Fitting a Minibinder to a DUF2917 Domain Protein

A site that mixes loops with strands sets a binder two chemical tasks: it must cover nonpolar side chains, and it must offer hydrogen bonds to polar groups that would otherwise face water. The DUF2917 domain-containing protein from Burkholderiales presented such a site. Its N-terminal segment, rich in leucine and proline, ran into a strand, and a nearby stretch displayed tryptophan, glutamine and methionine.

Target sequence: MLQLPTPLVLQLSDGQLLRWTQAMAVTLRVIAGRVWVTRPGDPDDHFLDAGDQLKIDARSRALIGAEGEARVAVDAA

Starting minibinder, 77 residues: SDDYDAVESAASLLLSQSKNKVYEKTLERILKFLKENREEIESLEEETVTLNGEEMSKKDAIYKQIGFMLEMILQAQ

Predicted starting complex, target first:
Amino acid sequence: MLQLPTPLVLQLSDGQLLRWTQAMAVTLRVIAGRVWVTRPGDPDDHFLDAGDQLKIDARSRALIGAEGEARVAVDAA
Amino acid sequence: SDDYDAVESAASLLLSQSKNKVYEKTLERILKFLKENREEIESLEEETVTLNGEEMSKKDAIYKQIGFMLEMILQAQ
């Protein structure tokens, strides 16, 4: 069985943005720091601290931003 | 295949440009996965899977998932 090298760990700097444009459903997990997630049509921002996670649906076009230095893991939903 | 060449080339380029040890290791693991499993991946063209509501060969799904990982690394570095 083929085993992809997951989870994907990303290191984000203060104010750095990730744009979710892929057709891939994932679970975003905060390892360290704090991030916020906003999605088109969602009036609320989601704030995530270390230990929190959020499922991001395929093609959601979410925007993920770091508040200070942050580290996140991205894995298949 | 052309898809293999595309993802391998993208990963190699990102590795050559990366200054972050976390991403270097992840990119090395992606390249190792591709090179070590090339024949097995290419043999999966006739098996179909559903990825995010879209039918595609298992081969194409693997390349799409790797493309996603590479895109996130590109944005994050």

All structures and effects on binding described here were computed, not measured, with each outcome reflecting a model's assessment of the predicted interface.

The binder's second helix lay along the target's N-terminal segment, from Leu2 to Gln11. Its third helix covered target Leu4, Leu8, Leu10, Trp20 and Met24, and a loop between these helices reached target Ala23 and Ala25. Each variant was made from the baseline, meaning the best design so far, and compared with it. Below, residues belong to the binder unless assigned to the target.

Per the model, Gln65→Ile moved binding upward from the starting design. In the third helix, glutamine had rested against target Leu4 and Met24, whereas isoleucine only grazed these residues and target Thr6. New contacts formed elsewhere, however: Ile30 with target Pro5, Ile41 with target Leu2 and Ile62 with target Leu4. Although some others were lost, removing a polar amide from this nonpolar patch may have let the helices settle more favorably. The variant became the baseline.

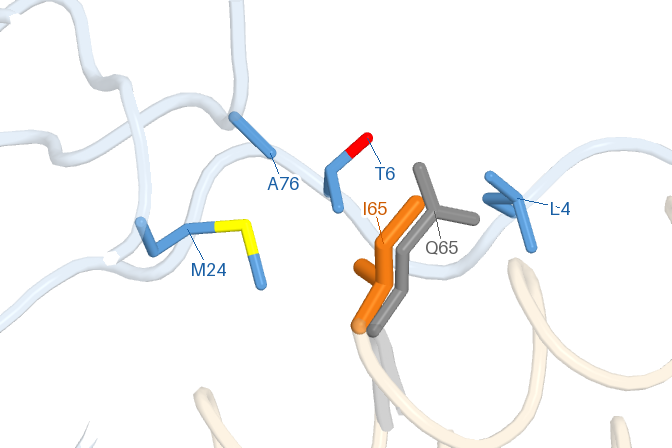
Gln65→Ile is shown near target Leu4, Thr6 and Met24, with the old side chain in gray, the new one in orange and target residues in blue. Throughout, dashed lines are the polar contacts of just the one model drawn; the text goes by what most predictions agree on, which may be fewer bonds.

The Ile41→Val variant's predicted binding paralleled the baseline. Valine, shorter by one carbon, still reached target Leu2 from the second helix, suggesting that either branched hydrocarbon could serve. With nothing gained, Ile41 was retained.

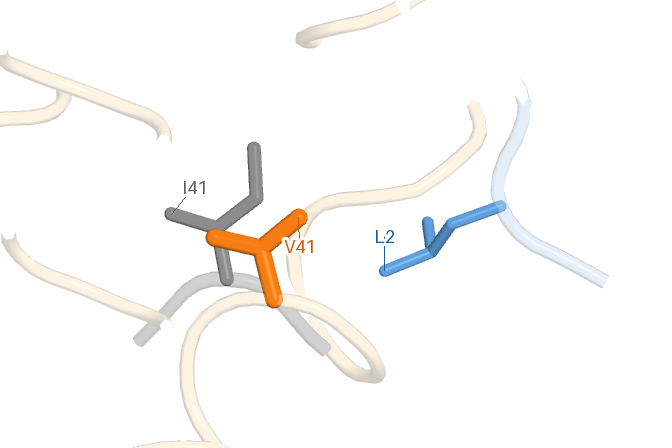
Ile41→Val is shown beside target Leu2.

In binding, the Ile41→Gln variant was predicted to be impaired. Glutamine found no stable partner on the target, and neighboring Asn37 and Glu40 also lost touch with target Leu2. A polar amide was probably a poor lining for the place where that leucine sat, and the substitution was dropped.

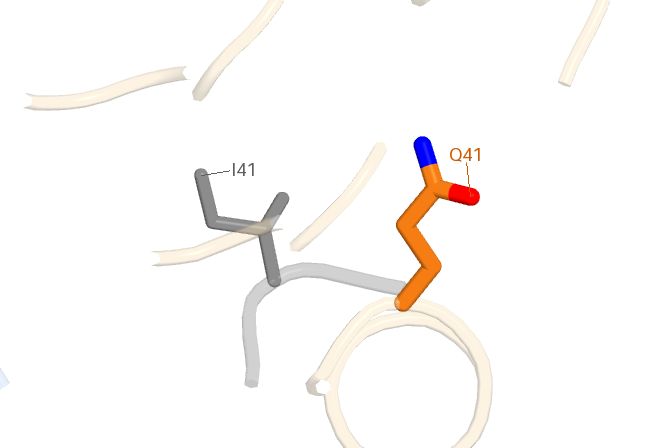
Ile41→Gln is shown with the old binder laid onto the new pose and no target residue near enough to draw.

Modelled binding after Phe33→Gly fell far below the baseline. The phenyl ring had extended from the second helix across target Leu2, Gln3, Leu4 and Pro5, while glycine merely brushed target Leu2. Losing this broad nonpolar platform was the likely cause, perhaps compounded by the tendency of glycine to destabilize helices. Phe33 stayed.

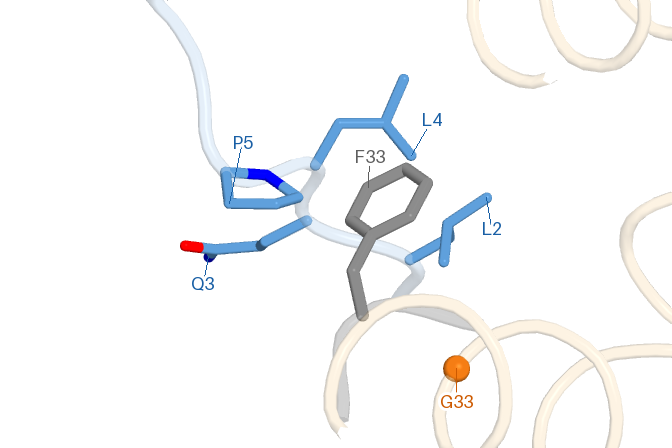
Phe33→Gly is shown with target Leu2, Gln3, Leu4 and Pro5.

The Phe33→Trp variant underperformed the baseline in predicted binding and was set aside. Tryptophan covered the same target residues and added a hydrogen bond to the backbone of target Gln3, so the contacts did not explain the decline. The larger ring may have fitted less comfortably; additional contacts need not make a better interface.

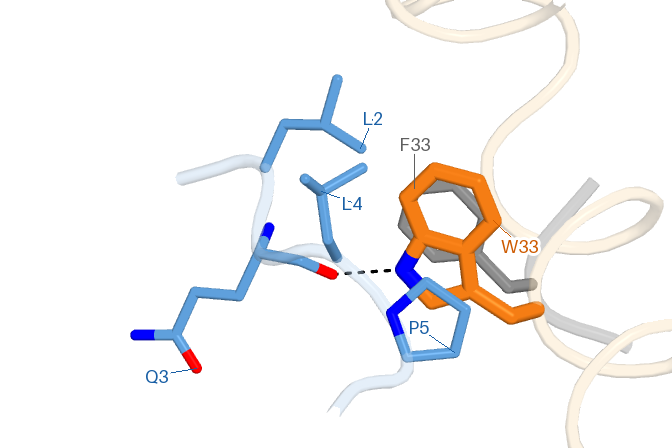
Phe33→Trp is shown against the target segment from Leu2 to Pro5.

Computed binding was severely impaired in the Ile30→Gly variant. Isoleucine in the second helix had pressed against target Pro5, which glycine scarcely reached. The contacts of Ile41 with target Leu2 and Leu51 with target Met24 disappeared too. The proline ring presumably needed a hydrocarbon partner, though a more flexible helix could also have contributed. Ile30 was kept.

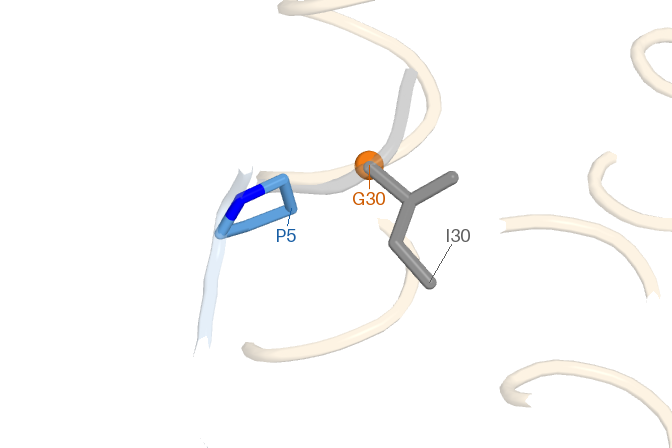
Ile30→Gly is shown beside target Pro5.

According to the model, Asn52→Met moved binding downward. From its loop, asparagine had formed hydrogen bonds to the backbone of target Ala23 and Ala25 and touched target Met24 and Ala58. Methionine simply leaned on target Ala23. A long nonpolar side chain may have suited this loop less well than a short polar one, and the baseline stood.

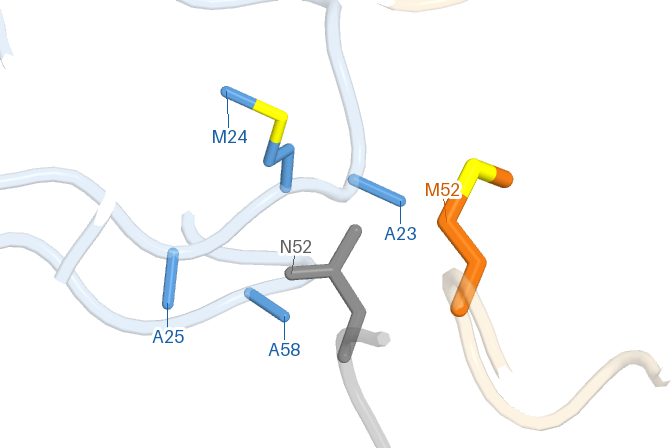
Asn52→Met is shown with target Ala23, Met24, Ala25 and Ala58.

The Glu40→Arg variant matched the baseline in predicted binding and was not adopted. Arginine preserved the contact between this second-helix position and target Leu2, and also reached target Met1. Tolerance of a charge reversal suggested that the contact relied on the methylene groups common to both side chains.

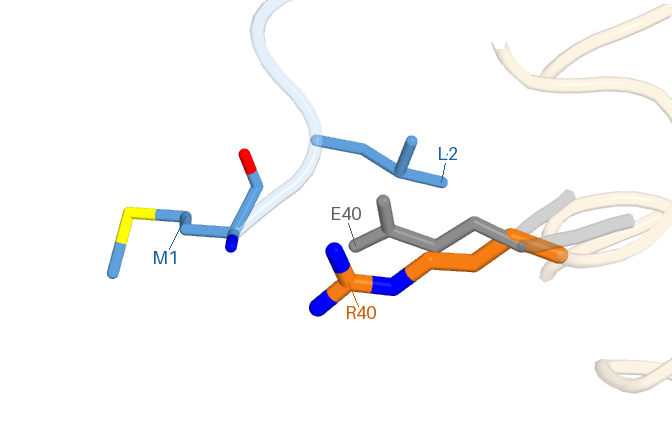
Glu40→Arg is shown with target Met1 and Leu2.

For the Asn52→Asp variant, computed binding was essentially unchanged. Aspartate still touched target Ala58 but made neither of the backbone hydrogen bonds. Loss of those bonds alone was therefore unlikely to explain the methionine result, and the size and polarity shared by aspartate and asparagine seemed more relevant. Asn52 remained.

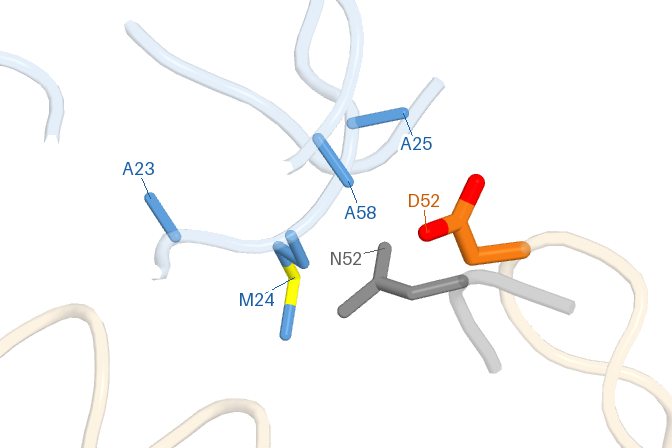
Asn52→Asp is shown near target Ala23, Met24, Ala25 and Ala58.

After Ile41→Lys, modelled binding dropped steeply, and the baseline was retained. Lysine made no lasting contact with the target, and target Leu2 lost Glu40 as well, meeting Lys58 and Ile62 instead. Together with valine and glutamine, this suggested a simple order at position 41: hydrocarbon was preferred, a neutral polar group was costly, and a positive charge was costlier still.

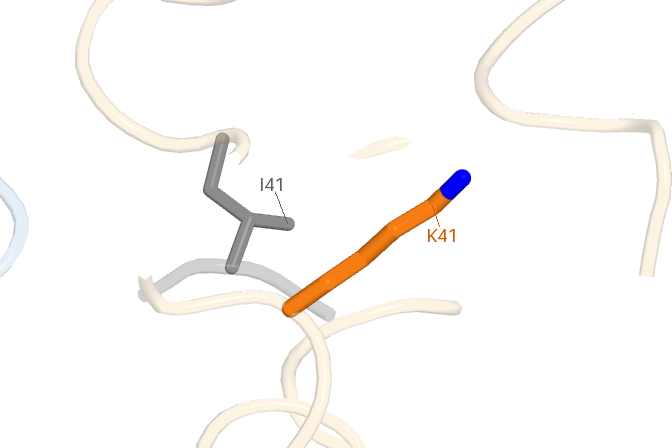
Ile41→Lys is shown with the old binder superimposed on the new pose, where no target residue lies close enough to draw.

The Ile30→Leu/Glu40→Tyr/Phe68→Leu variant greatly underperformed the baseline in predicted binding and was discarded. Leu30 still met target Pro5, and Tyr40 still met target Leu2. In the third helix, Leu68 kept the ring's contacts with target Trp20, Met24 and Val26, but exchanged target Val74 for Gln22. Such modest changes did not readily explain so large a loss. Altered shape may have mattered, but no single substitution could be blamed.

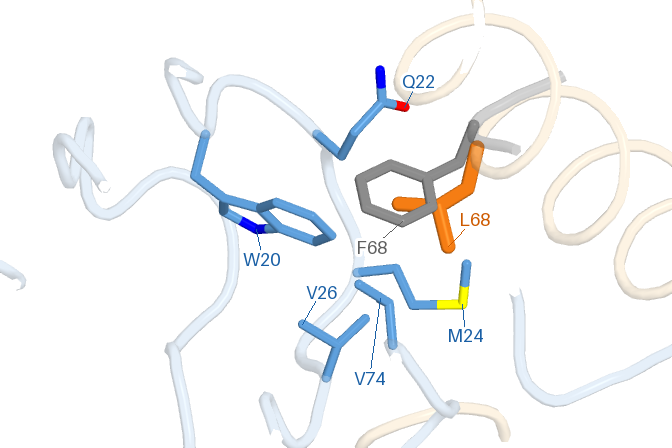
Phe68→Leu is shown among target Trp20, Gln22, Met24, Val26 and Val74.

Binding was predicted to be impaired in the Leu51→Ile variant. Leucine, on a strand just before the Asn52 loop, had lain against target Met24, whereas isoleucine had no consistent target contact. The two are isomers, so moving the branch nearer the backbone probably withdrew nonpolar surface from the methionine. Leu51 was kept.

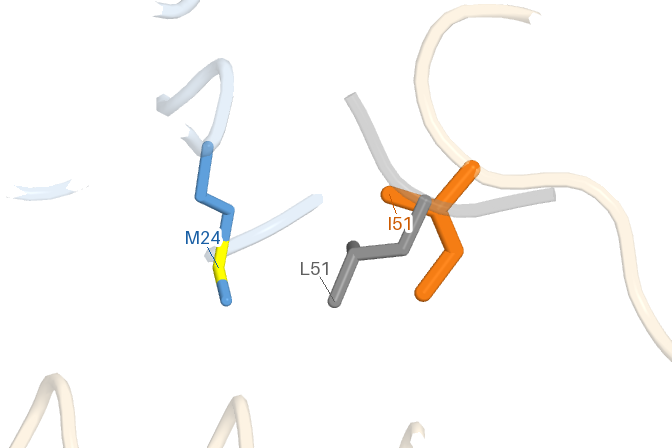
Leu51→Ile is shown beside target Met24.

Per the model, Val22→Glu moved binding neither up nor down. Valine in the second helix had lightly touched target Val9 and Gln11, and glutamate instead formed a salt bridge with target Arg71. The attraction may only have repaid the cost of partly removing water from both charges. Val22 stayed in the baseline.

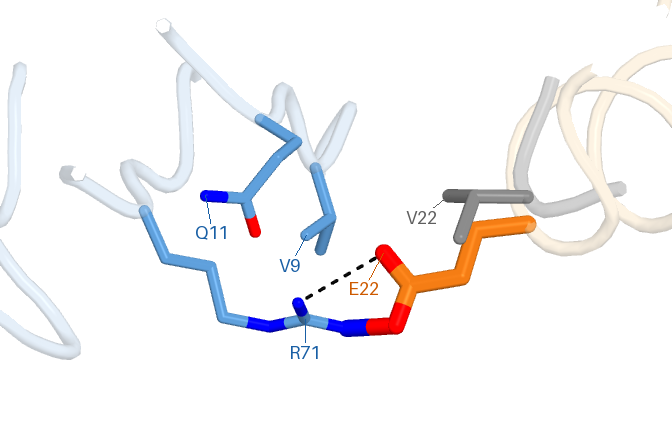
Val22→Glu is shown with target Val9, Gln11 and Arg71.

The Tyr23→Asn variant outperformed the baseline in predicted binding. Asparagine gave up the ring's contact with target Leu10 but preserved the hydrogen bond to the backbone of target Gln11. Nearby, Thr26 gained a hydrogen bond to the backbone of target Val9, Asn20 met target Gln11, and Val22 met target Arg71. The shorter side chain plausibly let the second helix approach the target strand, outweighing contacts lost at Asn52 and Phe68. Asn23 joined Ile65 in the new baseline.

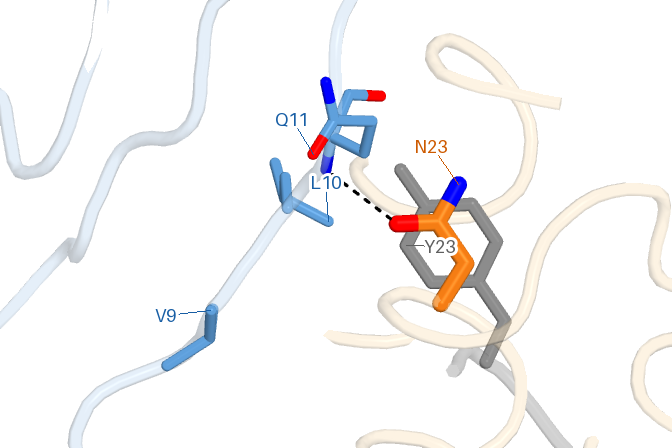
Tyr23→Asn is shown along target Val9, Leu10 and Gln11.

Computed binding improved in the Thr26→Ser/Glu71→Asp/Ile73→Val variant. Serine maintained the hydrogen bond to the backbone of target Val9. In the third helix, Val73 stayed against target Leu8 and Leu10, and Asp71 formed a hydrogen bond with target Gln22, where glutamate had only skimmed target Thr21. Each side chain lost one carbon, which may have eased the fit, although their contributions could not be separated. All three were carried forward.

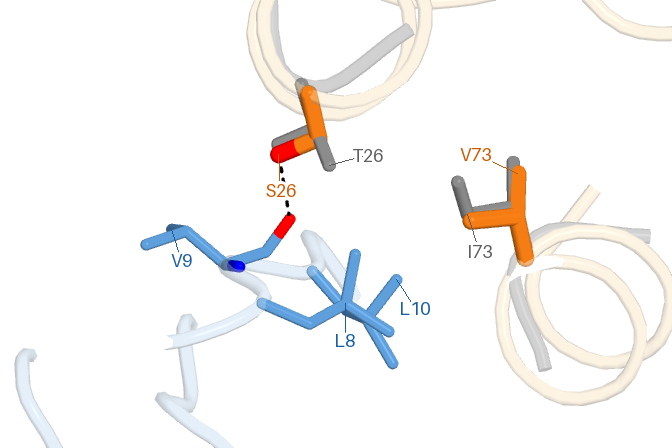
Ile73→Val and Thr26→Ser are shown with target Leu8, Val9 and Leu10.

Modelled binding after Glu40→Met/Phe68→Met/Gln75→Phe moved sharply downward. Met40 retained target Leu2, while Met68 held target Gln22 and Met24 but lost target Ala23. Near the end of the third helix, Phe75 still touched target Leu18, but the hydrogen bonds from this position to target Gln16 and the backbone of target Arg19 were gone, as was that between Asp71 and target Gln22. Losing these bonds, the ring at position 68, or both could have been responsible. None of the substitutions was kept.

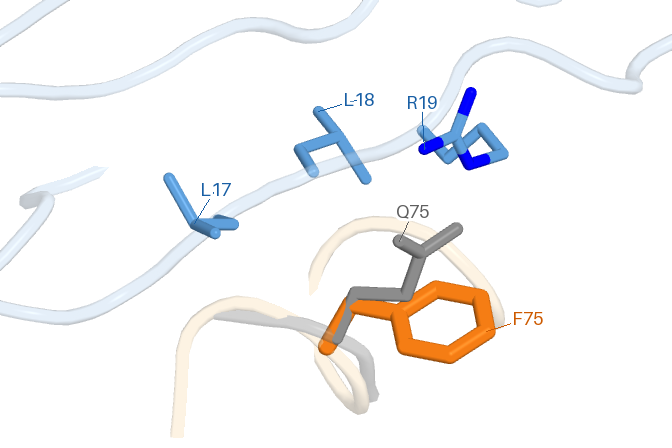
Gln75→Phe is shown with target Leu17, Leu18 and Arg19.

The Ser26→Ile/Asn37→Thr/Asp71→Ser variant fell far short of the baseline in predicted binding and was not retained. Isoleucine touched target Leu8 in place of the hydrogen bond to the backbone of target Val9, and Asn23 lost its bond to target Gln11. Thr37 still met target Leu2, but Ser71 made only glancing contact with target Thr21 and Gln22, without the former hydrogen bond. Bulk at position 26 may have pushed the helix from the strand, though this substitution was not tested alone.

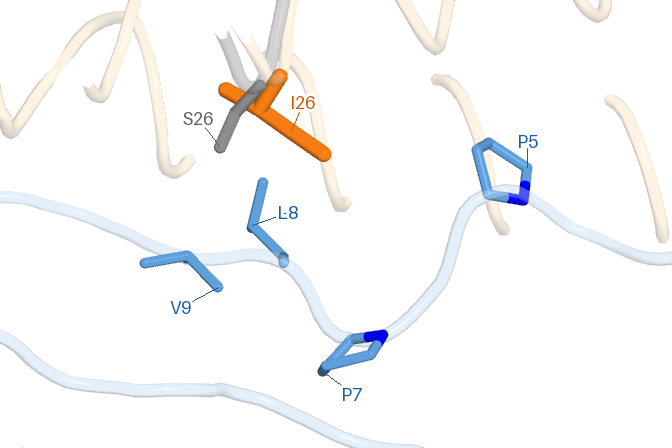
Ser26→Ile is shown with target Pro5, Pro7, Leu8 and Val9.

The best design overall carried Tyr23→Asn/Thr26→Ser/Gln65→Ile/Glu71→Asp/Ile73→Val. Its interface was modelled with confidence, and its predicted binding was far better than that of the starting design.

Final sequence: SDDYDAVESAASLLLSQSKNKVNEKSLERILKFLKENREEIESLEEETVTLNGEEMSKKDAIYKIIGFMLDMVLQAQ

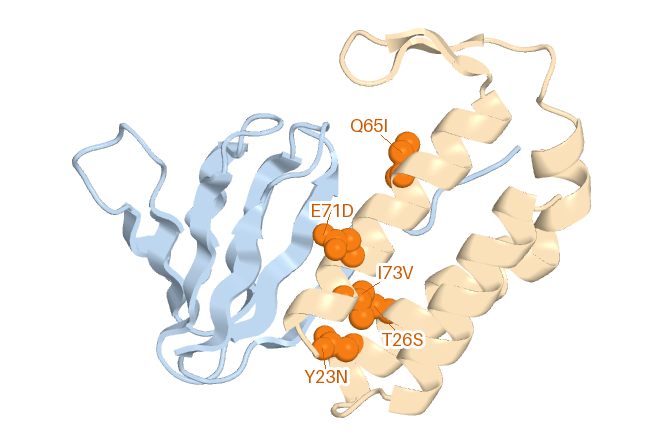
The whole final complex is shown with the target in pale blue, the binder in pale orange and the side chains that differ from the start as orange spheres.

The predictions favored a closely fitted nonpolar surface for the target's N-terminal loop: phenylalanine at position 33 across target Leu2 to Pro5, isoleucine at 30 against target Pro5, isoleucine or valine at 41 against target Leu2, and isoleucine at 65 near target Leu4 and Met24. Along the target strand they favored short polar side chains able to bond to the backbone, namely Asn23 and, as part of a combined change, Ser26. Around target Met24 they preferred Leu51 followed by a short polar residue. In the third helix of the best design, Phe68, Met69, Met72 and Val73 supplied nonpolar cover, while Asp71 and Gln75 supplied hydrogen bonds, although none was varied alone.

The predictions disfavored glycine at 30 or 33, tryptophan at 33, glutamine or lysine at 41, isoleucine at 51 and methionine at 52. Less directly, they cautioned against replacing Phe68 or removing the hydrogen bonds at 26, 71 and 75. Neither a charge reversal at 40 nor a salt bridge from 22 brought a predicted gain, so side-chain size, shape and polarity appeared to be better guides for this target than added charge pairing.